User: The target is a Bacteroidales DNA-binding protein encoded in a cluster with a type I restriction-modification system: MNGNVWMSDFEIAELFGVTFAAVSSNIKSIFKTGVLKECSVSRYIRLENGNRADVYNLEMITALAFRLNSLPASTFREWLIKRAATATPPIILQVGRDSFLC

The starting binder is an antibody Fv: VH: QVQLVQSGAEVKKPGASVKVSCKASGYTFDLPFMNWVRQATGQGLEWMGWMSPLSGKTGYAQKFQGRVTMTRNTSISTAYMELSSLRSEDTAVYYCARGSIESLASLFTAMGVWGQGTTVTVSS VL: QSVLTQPPSVSAAPGQKVTISCSGSSSNSDIFGVYWYQQLPGTAPKLLIYSNSNRPSGIPDRFSGSKSGTSATLGITGLQTGDEADYYCGTRLASGGYILVFGGGTKLTVL

Folding the sequences together gives this model.
């Protein structure tokens, strides 16, 4: 899994096998809690047809995996946990000031 | 390179079981689902079910519920499909197919890598 | 039963353009992303188009896909005799868990 992933809400809905509305609702909920800052995990991109699309990074995608109730979401979570448990020494949570400075 | 290599052709009598193997190589046998798809001569593709190599969880098309079992052996990166109570209408080519990794979005829906197929003939 | 309807056959001359339709009968919640597969005679299927319109590496740009509502279209321009094959659309159904389905297939004849 590549760390420089950016996905639209449509792509996230496809990945997790849920409706666009479920993705949109959970993104709004995550931002409301303040756990993730919009400027840190999202950006606008300009499409060649002149339309804009919101895209979200792997941190938001991961957060959504833990909120969604679907088989793909649970498989993705399980895979992340397995990778974290086997590939890295004891996990040290880093709550950086970068989350607040954007 | 990513490859799926299936076991050889089988000839079975009605009422028997068949177990087809699918050995994966060239990638980590965990996150992408393994699907099984069959095709009778002159017919279309028929999705049978999926299996997660990571967890061993499965889901089967309703038509095959109760007759199909999909398993894996992670130590040798091999998926298996077993179909029981065979009938003549089960005569088909059976394919294993792995989820695509062309993009993260299609990981669980697209079948990007296919085995060569295993012909199973059921005759009296 | 299949919820995806394809014409049983289409034909066109070399160099021409052909389209193959794939129609769903259900709401958007029953179809997420349409995929297209090519099956050349005597071979395993090959992924041509994923997520409605994207081409895997190695698929020429004369193959294109689009989707509008519950209807999807595979387009092939500059037809070659080597394109003579069966073409299948596929998708995931939202209901009933993780269920994949194929259309009935379309035989393309290049005359």
């Amino acid at each position: 899994m590549n760390g420089n992933v950016w996905m639209s809400d449509f792509e996230i809905a496809e990945l997790f096998g849920v409706t666009f509305a479920a993705v949109s609702s959970n993104i709004k909920s995550i931002f409301k809690t303040g756990v993730l800052k919009e400027c840190s995990v999202s950006r606008y991109i300009r499409l060649e047809n002149g339309n804009r699309a919101d895209v979200y990074n792997l941190e938001m995608i991961t957060a959504l995996a833990f909120r969604l109730n679907s088989l793909p979401a649970s498989t993705f979570r399980e895979w992340l946990i397995k990778r974290a448990a086997t590939a890295t020494p004891p996990i040290i949570l880093q709550v950086g000031r970068d989350s607040f400075l954007c | 390179q990513v490859q799926l290599v299936q076991s050889g052709a089988e000839v079975k009598k009605p009422g028997a079981s068949v177990k087809v193997s699918c050995k994966a190589s060239g990638y980590t046998f965990d996150l992408p689902f393994m699907n099984w798809v069959r095709q009778a001569t002159g017919q279309g593709l028929e999705w049978m079910g999926w299996m997660s190599p990571l967890s061993g969880k499965t889901g089967y098309a309703q038509k095959f519920q109760g007759r199909v079992t999909m398993t894996r052996n992670t130590s040798i990166s091999t998926a298996y499909m077993e179909l029981s109570s065979l009938r003549s209408e089960d005569t088909a080519v059976y394919y294993c197919a792995r989820g695509s990794i062309e993009s993260l979005a299609s990981l669980f829906t697209a079948m990007g890598v296919w085995g060569q197929g295993t012909t199973v003939t059921v005759s009296s | 039963q299949s919820v995806l309807t394809q014409p049983p056959s289409v034909s066109a001359a070399p160099g021409q353009k052909v389209t193959i339709s794939c129609s769903g009968s259900s709401s958007n919640s029953d179809i997420f992303g349409v995929y297209w597969y090519q099956q050349l005679p005597g071979t395993a299927p090959k992924l041509l188009i994923y997520s409605n319109s994207n081409r895997p590496s190695g698929i020429p740009d004369r193959f294109s896909g689009s989707k509008s509502g519950t209807s999807a279209t595979l387009g092939i321009t500059g037809l070659q005799t080597g394109d003579e094959a069966d073409y299948y659309c596929g998708t995931r159904l939202a209901s009933g868990g993780y269920i994949l389905v194929f259309g009935g297939g379309t035989k393309l004849t290049v005359l």

Where do they meet?

Expert: On a largely helical surface. The heavy chain (HC) covers target Leu15, Leu71, Pro72, Thr75 and Trp79, while the light chain (LC) reaches Glu14 and Leu71. Numbering is sequential along each chain, not by an antibody scheme. All structures and effects on binding here are computed by a structure prediction model, not measured.

User: What does LC S51N do? Ser51, in CDR-L2, hydrogen-bonds to target Glu14.

Expert: Predicted binding is essentially unchanged, so the starting design remains the reference, the best so far. Asn51 only grazes target Phe10 and Glu14, but the LC Gly33 backbone gains a hydrogen bond to Glu14, which may compensate.

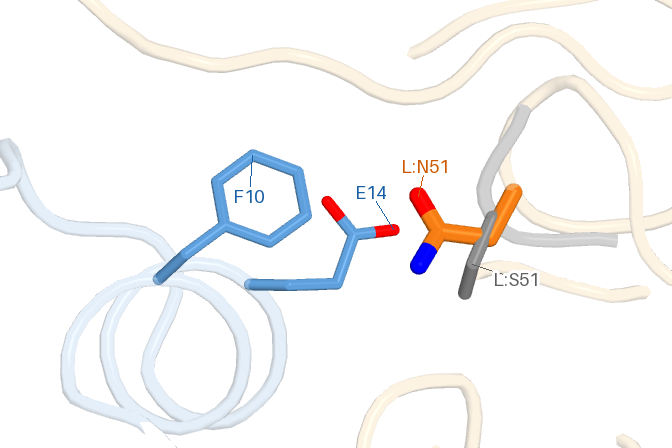
LC S51N, with the old side chain gray, the new one orange, and target Phe10 and Glu14 blue. The close-ups each come from a single predicted structure, whose polar contacts are dashed; the text counts only contacts that most of the models share.

User: And HC T109G, in CDR-H3, where threonine just brushes target Glu14?

Expert: This candidate is a better predicted binder and becomes the reference. Gly109 makes no lasting target contact. HC Leu104 gains packing against target Phe76, while HC Ala105 loses its backbone hydrogen bond to target Leu15. Glycine may let the loop settle differently.

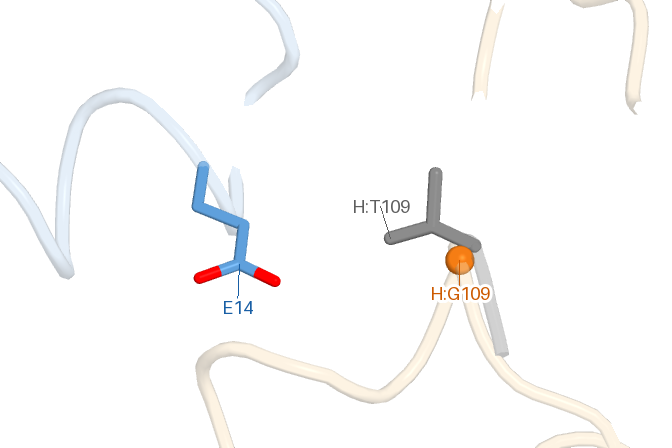
HC T109G beside target Glu14.

User: LC Val34, in CDR-L1, has no consistent target contact. What about V34I?

Expert: The edit is predicted to be harmless but no help, and is not kept. Isoleucine also fails to engage the target.

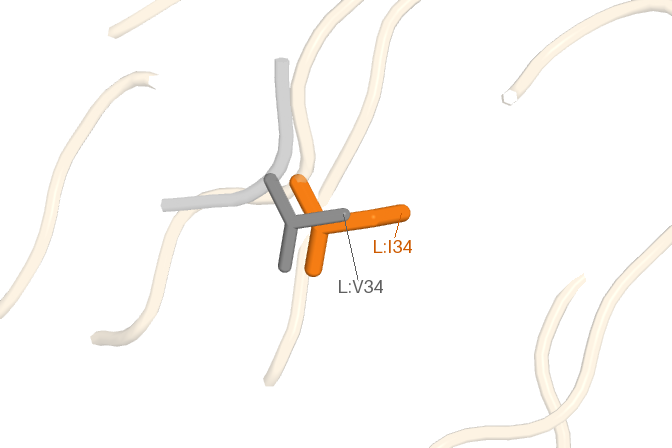
LC V34I, with no target residue near enough to draw.

User: HC Phe108, in CDR-H3, rests against target Leu15, Pro72 and Thr75. How does F108M fare?

Expert: Predicted binding is greatly reduced, and the reference stands. The candidate cannot be placed reliably on the target, so its contacts are unknown. Flexible methionine probably cannot replace a broad, rigid ring on this patch.

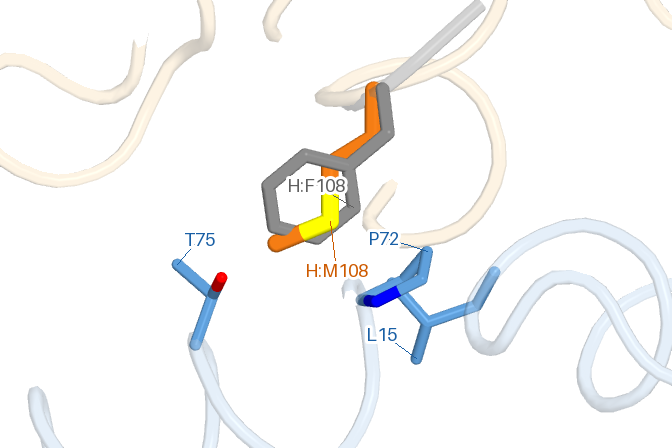
HC F108M with target Leu15, Pro72 and Thr75.

User: What about HC I101L, at a CDR-H3 position without steady target contact?

Expert: Predicted binding is improved, making this the reference. Leu101 does not engage the target either, though LC Ile31 now lies against target Thr19. The effect may be indirect, through loop shape; the contacts do not settle it.

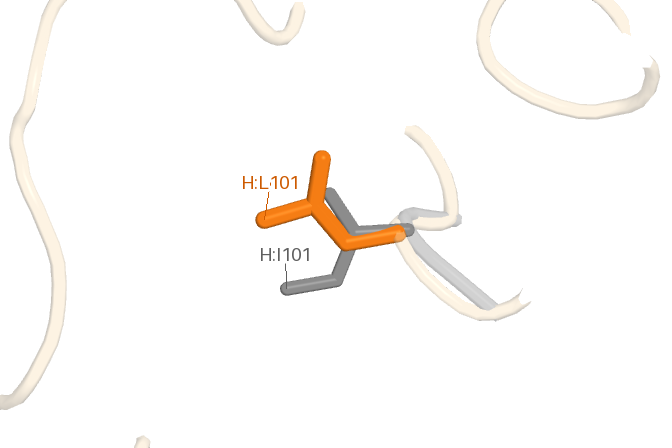
HC I101L, with no target residue within drawing range.

User: How does HC F108I do, replacing the ring on target Leu15, Pro72 and Thr75 with a branched side chain?

Expert: It is expected to be a far weaker binder and is dropped. No trustworthy arrangement of the complex emerges. Together with methionine, this suggests hydrophobicity alone is insufficient here, and the ring's size or flatness matters.

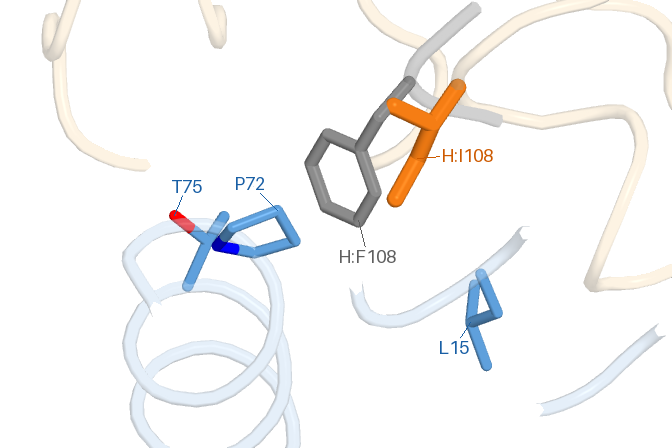
HC F108I with target Leu15, Pro72 and Thr75.

User: LC Gly33, in CDR-L1, scarcely reaches target Glu14. What happens with G33S?

Expert: The edit is predicted to be helpful and joins the reference. Ser33 packs against Glu14 and hydrogen-bonds to it, while HC Leu107 eases away from target Leu15. A small polar side chain plausibly fills space that glycine leaves beside the glutamate.

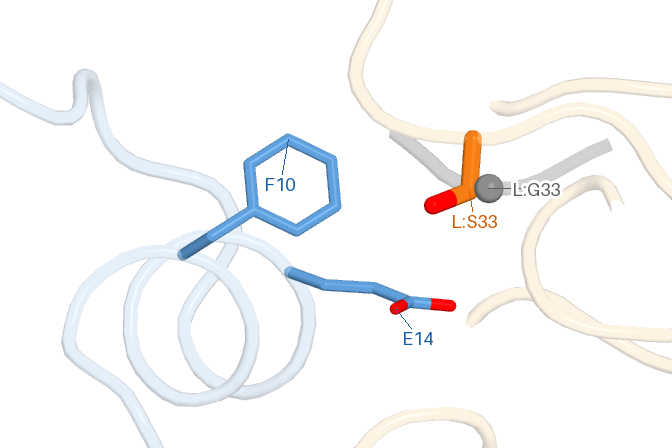
LC G33S near target Phe10 and Glu14.

User: And HC L104T? This CDR-H3 leucine contacts target Met7, Leu15 and Phe76.

Expert: That gives a poorer predicted binder, so leucine stays. Thr104 touches target Met1, Met7 and Leu15 but loses Phe76, although HC Leu107 regains Leu15. Threonine is probably too short and polar for this hydrophobic cluster.

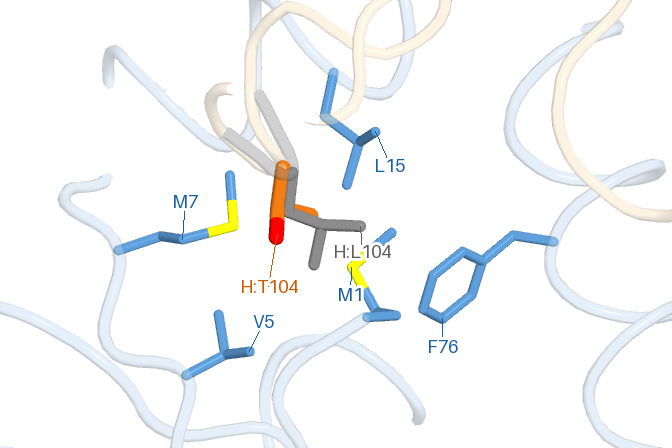
HC L104T among target Met1, Val5, Met7, Leu15 and Phe76.

User: HC Ser55, in CDR-H2, lightly touches target Glu78. What does S55N change?

Expert: Predicted binding is about the same, and the reference holds. Asn55 packs against Glu78 and hydrogen-bonds to it, but HC Lys57 loses its salt bridge to that residue. One interaction seems to replace another.

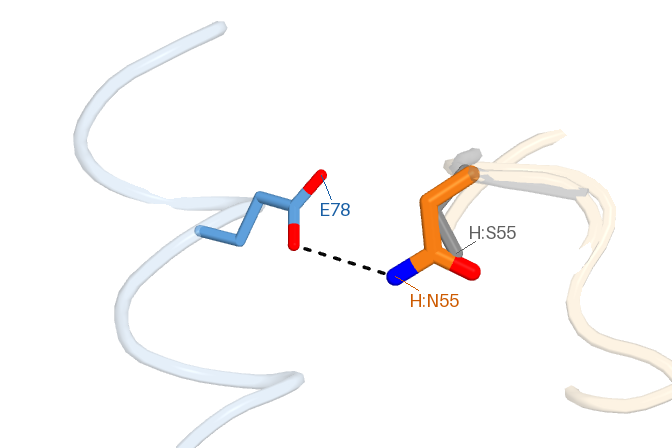
HC S55N beside target Glu78.

User: What about LC S33T, given serine's packing and hydrogen bond with target Glu14?

Expert: The candidate is expected to bind about equally well, and Ser33 stays. Threonine keeps the packing without the hydrogen bond, suggesting that filling this space matters more than the bond itself.

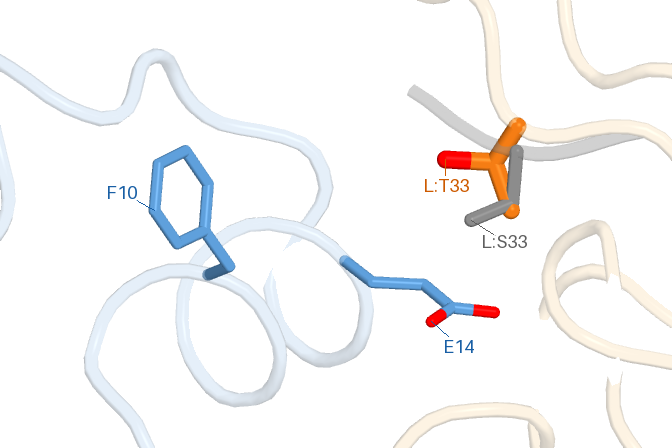
LC S33T near target Phe10 and Glu14.

User: HC Leu107, in CDR-H3, now only skims target Leu15. How does L107F turn out?

Expert: It is predicted to be very harmful and is discarded. Phe107 has no stable target contact. Losing so slight a touch hardly explains the drop; perhaps the bulkier ring disturbs the loop carrying HC Leu104 and Phe108.

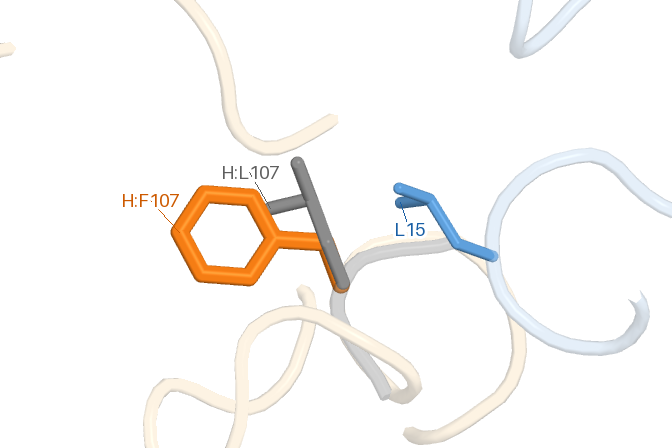
HC L107F with target Leu15.

User: And HC W50D, in CDR-H2, where tryptophan lies against target Leu71?

Expert: Predicted binding is reduced, so Trp50 remains. Asp50 hardly reaches Leu71, and LC Tyr98 loses it too. HC Asp30 loses its hydrogen bond to target Trp79, and HC Leu104 leaves target Phe76. New contacts, including HC Lys57 against Leu71 and HC Phe33 against target Pro72, apparently cannot compensate. A small charged group is likely a poor cover for leucine.

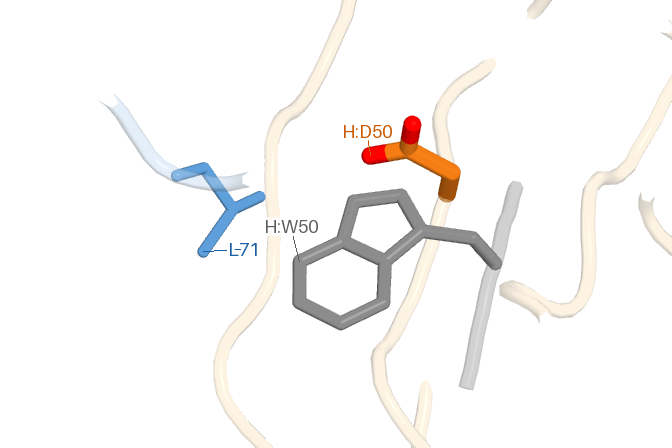
HC W50D beside target Leu71.

User: LC Phe32, in CDR-L1, sits against target Gly17. What does F32Q do?

Expert: It leaves predicted binding roughly unchanged and is not carried forward. Gln32 hydrogen-bonds to the backbone of target Val18, so this target loop seems to accept either packing or a polar partner.

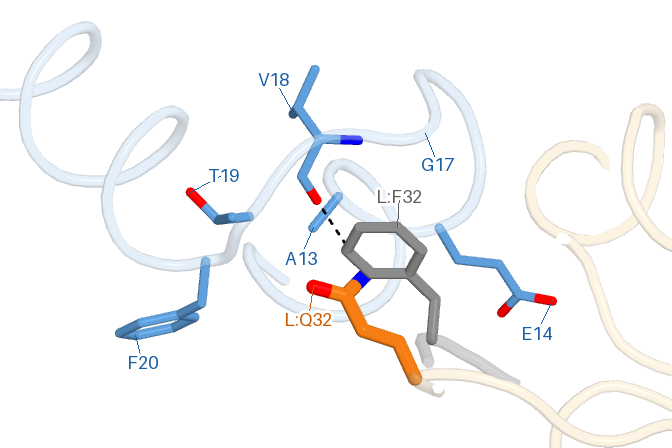
LC F32Q with target Ala13, Glu14, Gly17, Val18, Thr19 and Phe20.

User: What about HC L31F? That CDR-H1 leucine leans on target Trp79.

Expert: The candidate is expected to be a weaker binder and is set aside. Phe31 reaches target Met1, Thr75, Phe76 and Trp79, but HC Asp30 loses its hydrogen bond to Trp79. The larger ring may crowd its neighbour, outweighing the wider contact.

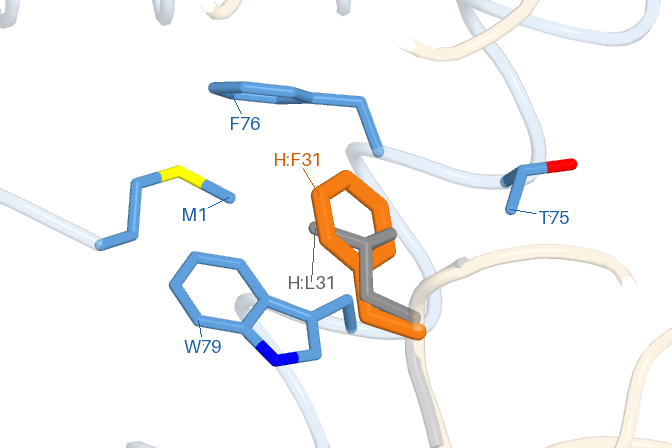
HC L31F among target Met1, Thr75, Phe76 and Trp79.

User: How does HC S55R compare with serine's glancing contact on target Glu78?

Expert: It is neither a better nor a poorer predicted binder, so Ser55 stays. Arg55 forms a salt bridge with Glu78 and HC Asp30 packs against target Trp79, but HC Leu54 loses target Lys82. As with asparagine, gains and losses may cancel.

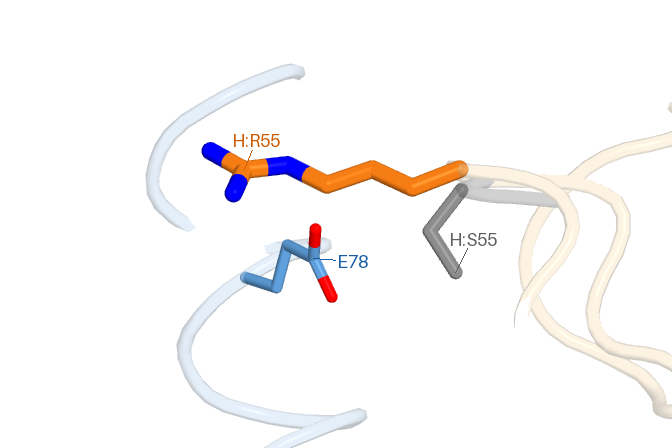
HC S55R beside target Glu78.

User: HC Leu54, in CDR-H2, lies along target Glu78, Trp79 and Lys82. What happens with L54Q?

Expert: The edit is predicted to be about neutral and is not adopted. Gln54 keeps the packing against Trp79 and hydrogen-bonds to the backbone of target Thr75, possibly offsetting the contacts it gives up.

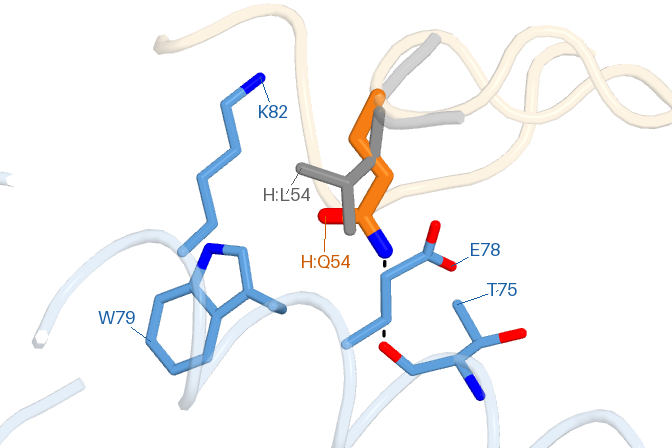
HC L54Q with target Thr75, Glu78, Trp79 and Lys82.

User: Which design is best overall?

Expert: The reference carrying HC T109G, HC I101L and LC G33S. It is a far better predicted binder than the start, with a confidently modelled interface: VH: QVQLVQSGAEVKKPGASVKVSCKASGYTFDLPFMNWVRQATGQGLEWMGWMSPLSGKTGYAQKFQGRVTMTRNTSISTAYMELSSLRSEDTAVYYCARGSLESLASLFGAMGVWGQGTTVTVSS VL: QSVLTQPPSVSAAPGQKVTISCSGSSSNSDIFSVYWYQQLPGTAPKLLIYSNSNRPSGIPDRFSGSKSGTSATLGITGLQTGDEADYYCGTRLASGGYILVFGGGTKLTVL

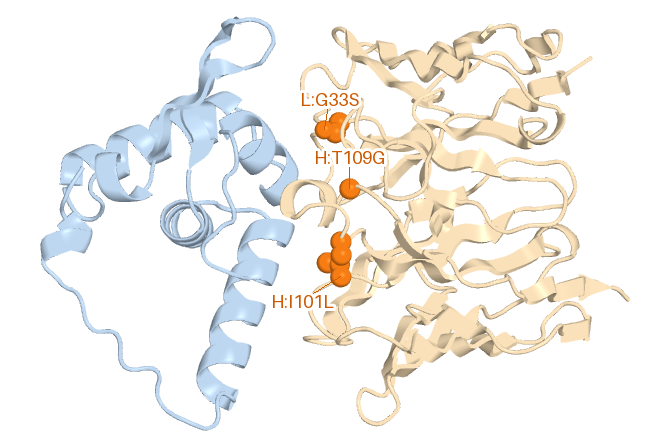
The final complex, with the target pale blue, the binder pale orange and the side chains that differ from the start as orange spheres.

User: What does this target want from a binder?

Expert: The predictions favor a closely fitted hydrophobic core: an aromatic ring at HC 108 against target Leu15, Pro72 and Thr75; leucine at HC 104 against target Met7, Leu15 and Phe76; tryptophan at HC 50 over target Leu71; and leucine at HC 31 against target Trp79. HC Gly109 and Leu101 are also favored, perhaps for shaping CDR-H3.

Around target Glu14, they favor serine or threonine at LC 33, alongside hydrogen bonds from LC Tyr35, Ser51 and Arg92. HC Asp30 pairs with target Trp79 and Arg83, though no edit tests it directly. Polar replacements at HC 54, HC 55, LC 32 and LC 51 are tolerated without predicted gain.

The predictions argue against methionine or isoleucine at HC 108, small polar or charged residues at HC 104 and 50, and enlarging HC Leu31 or Leu107 to phenylalanine.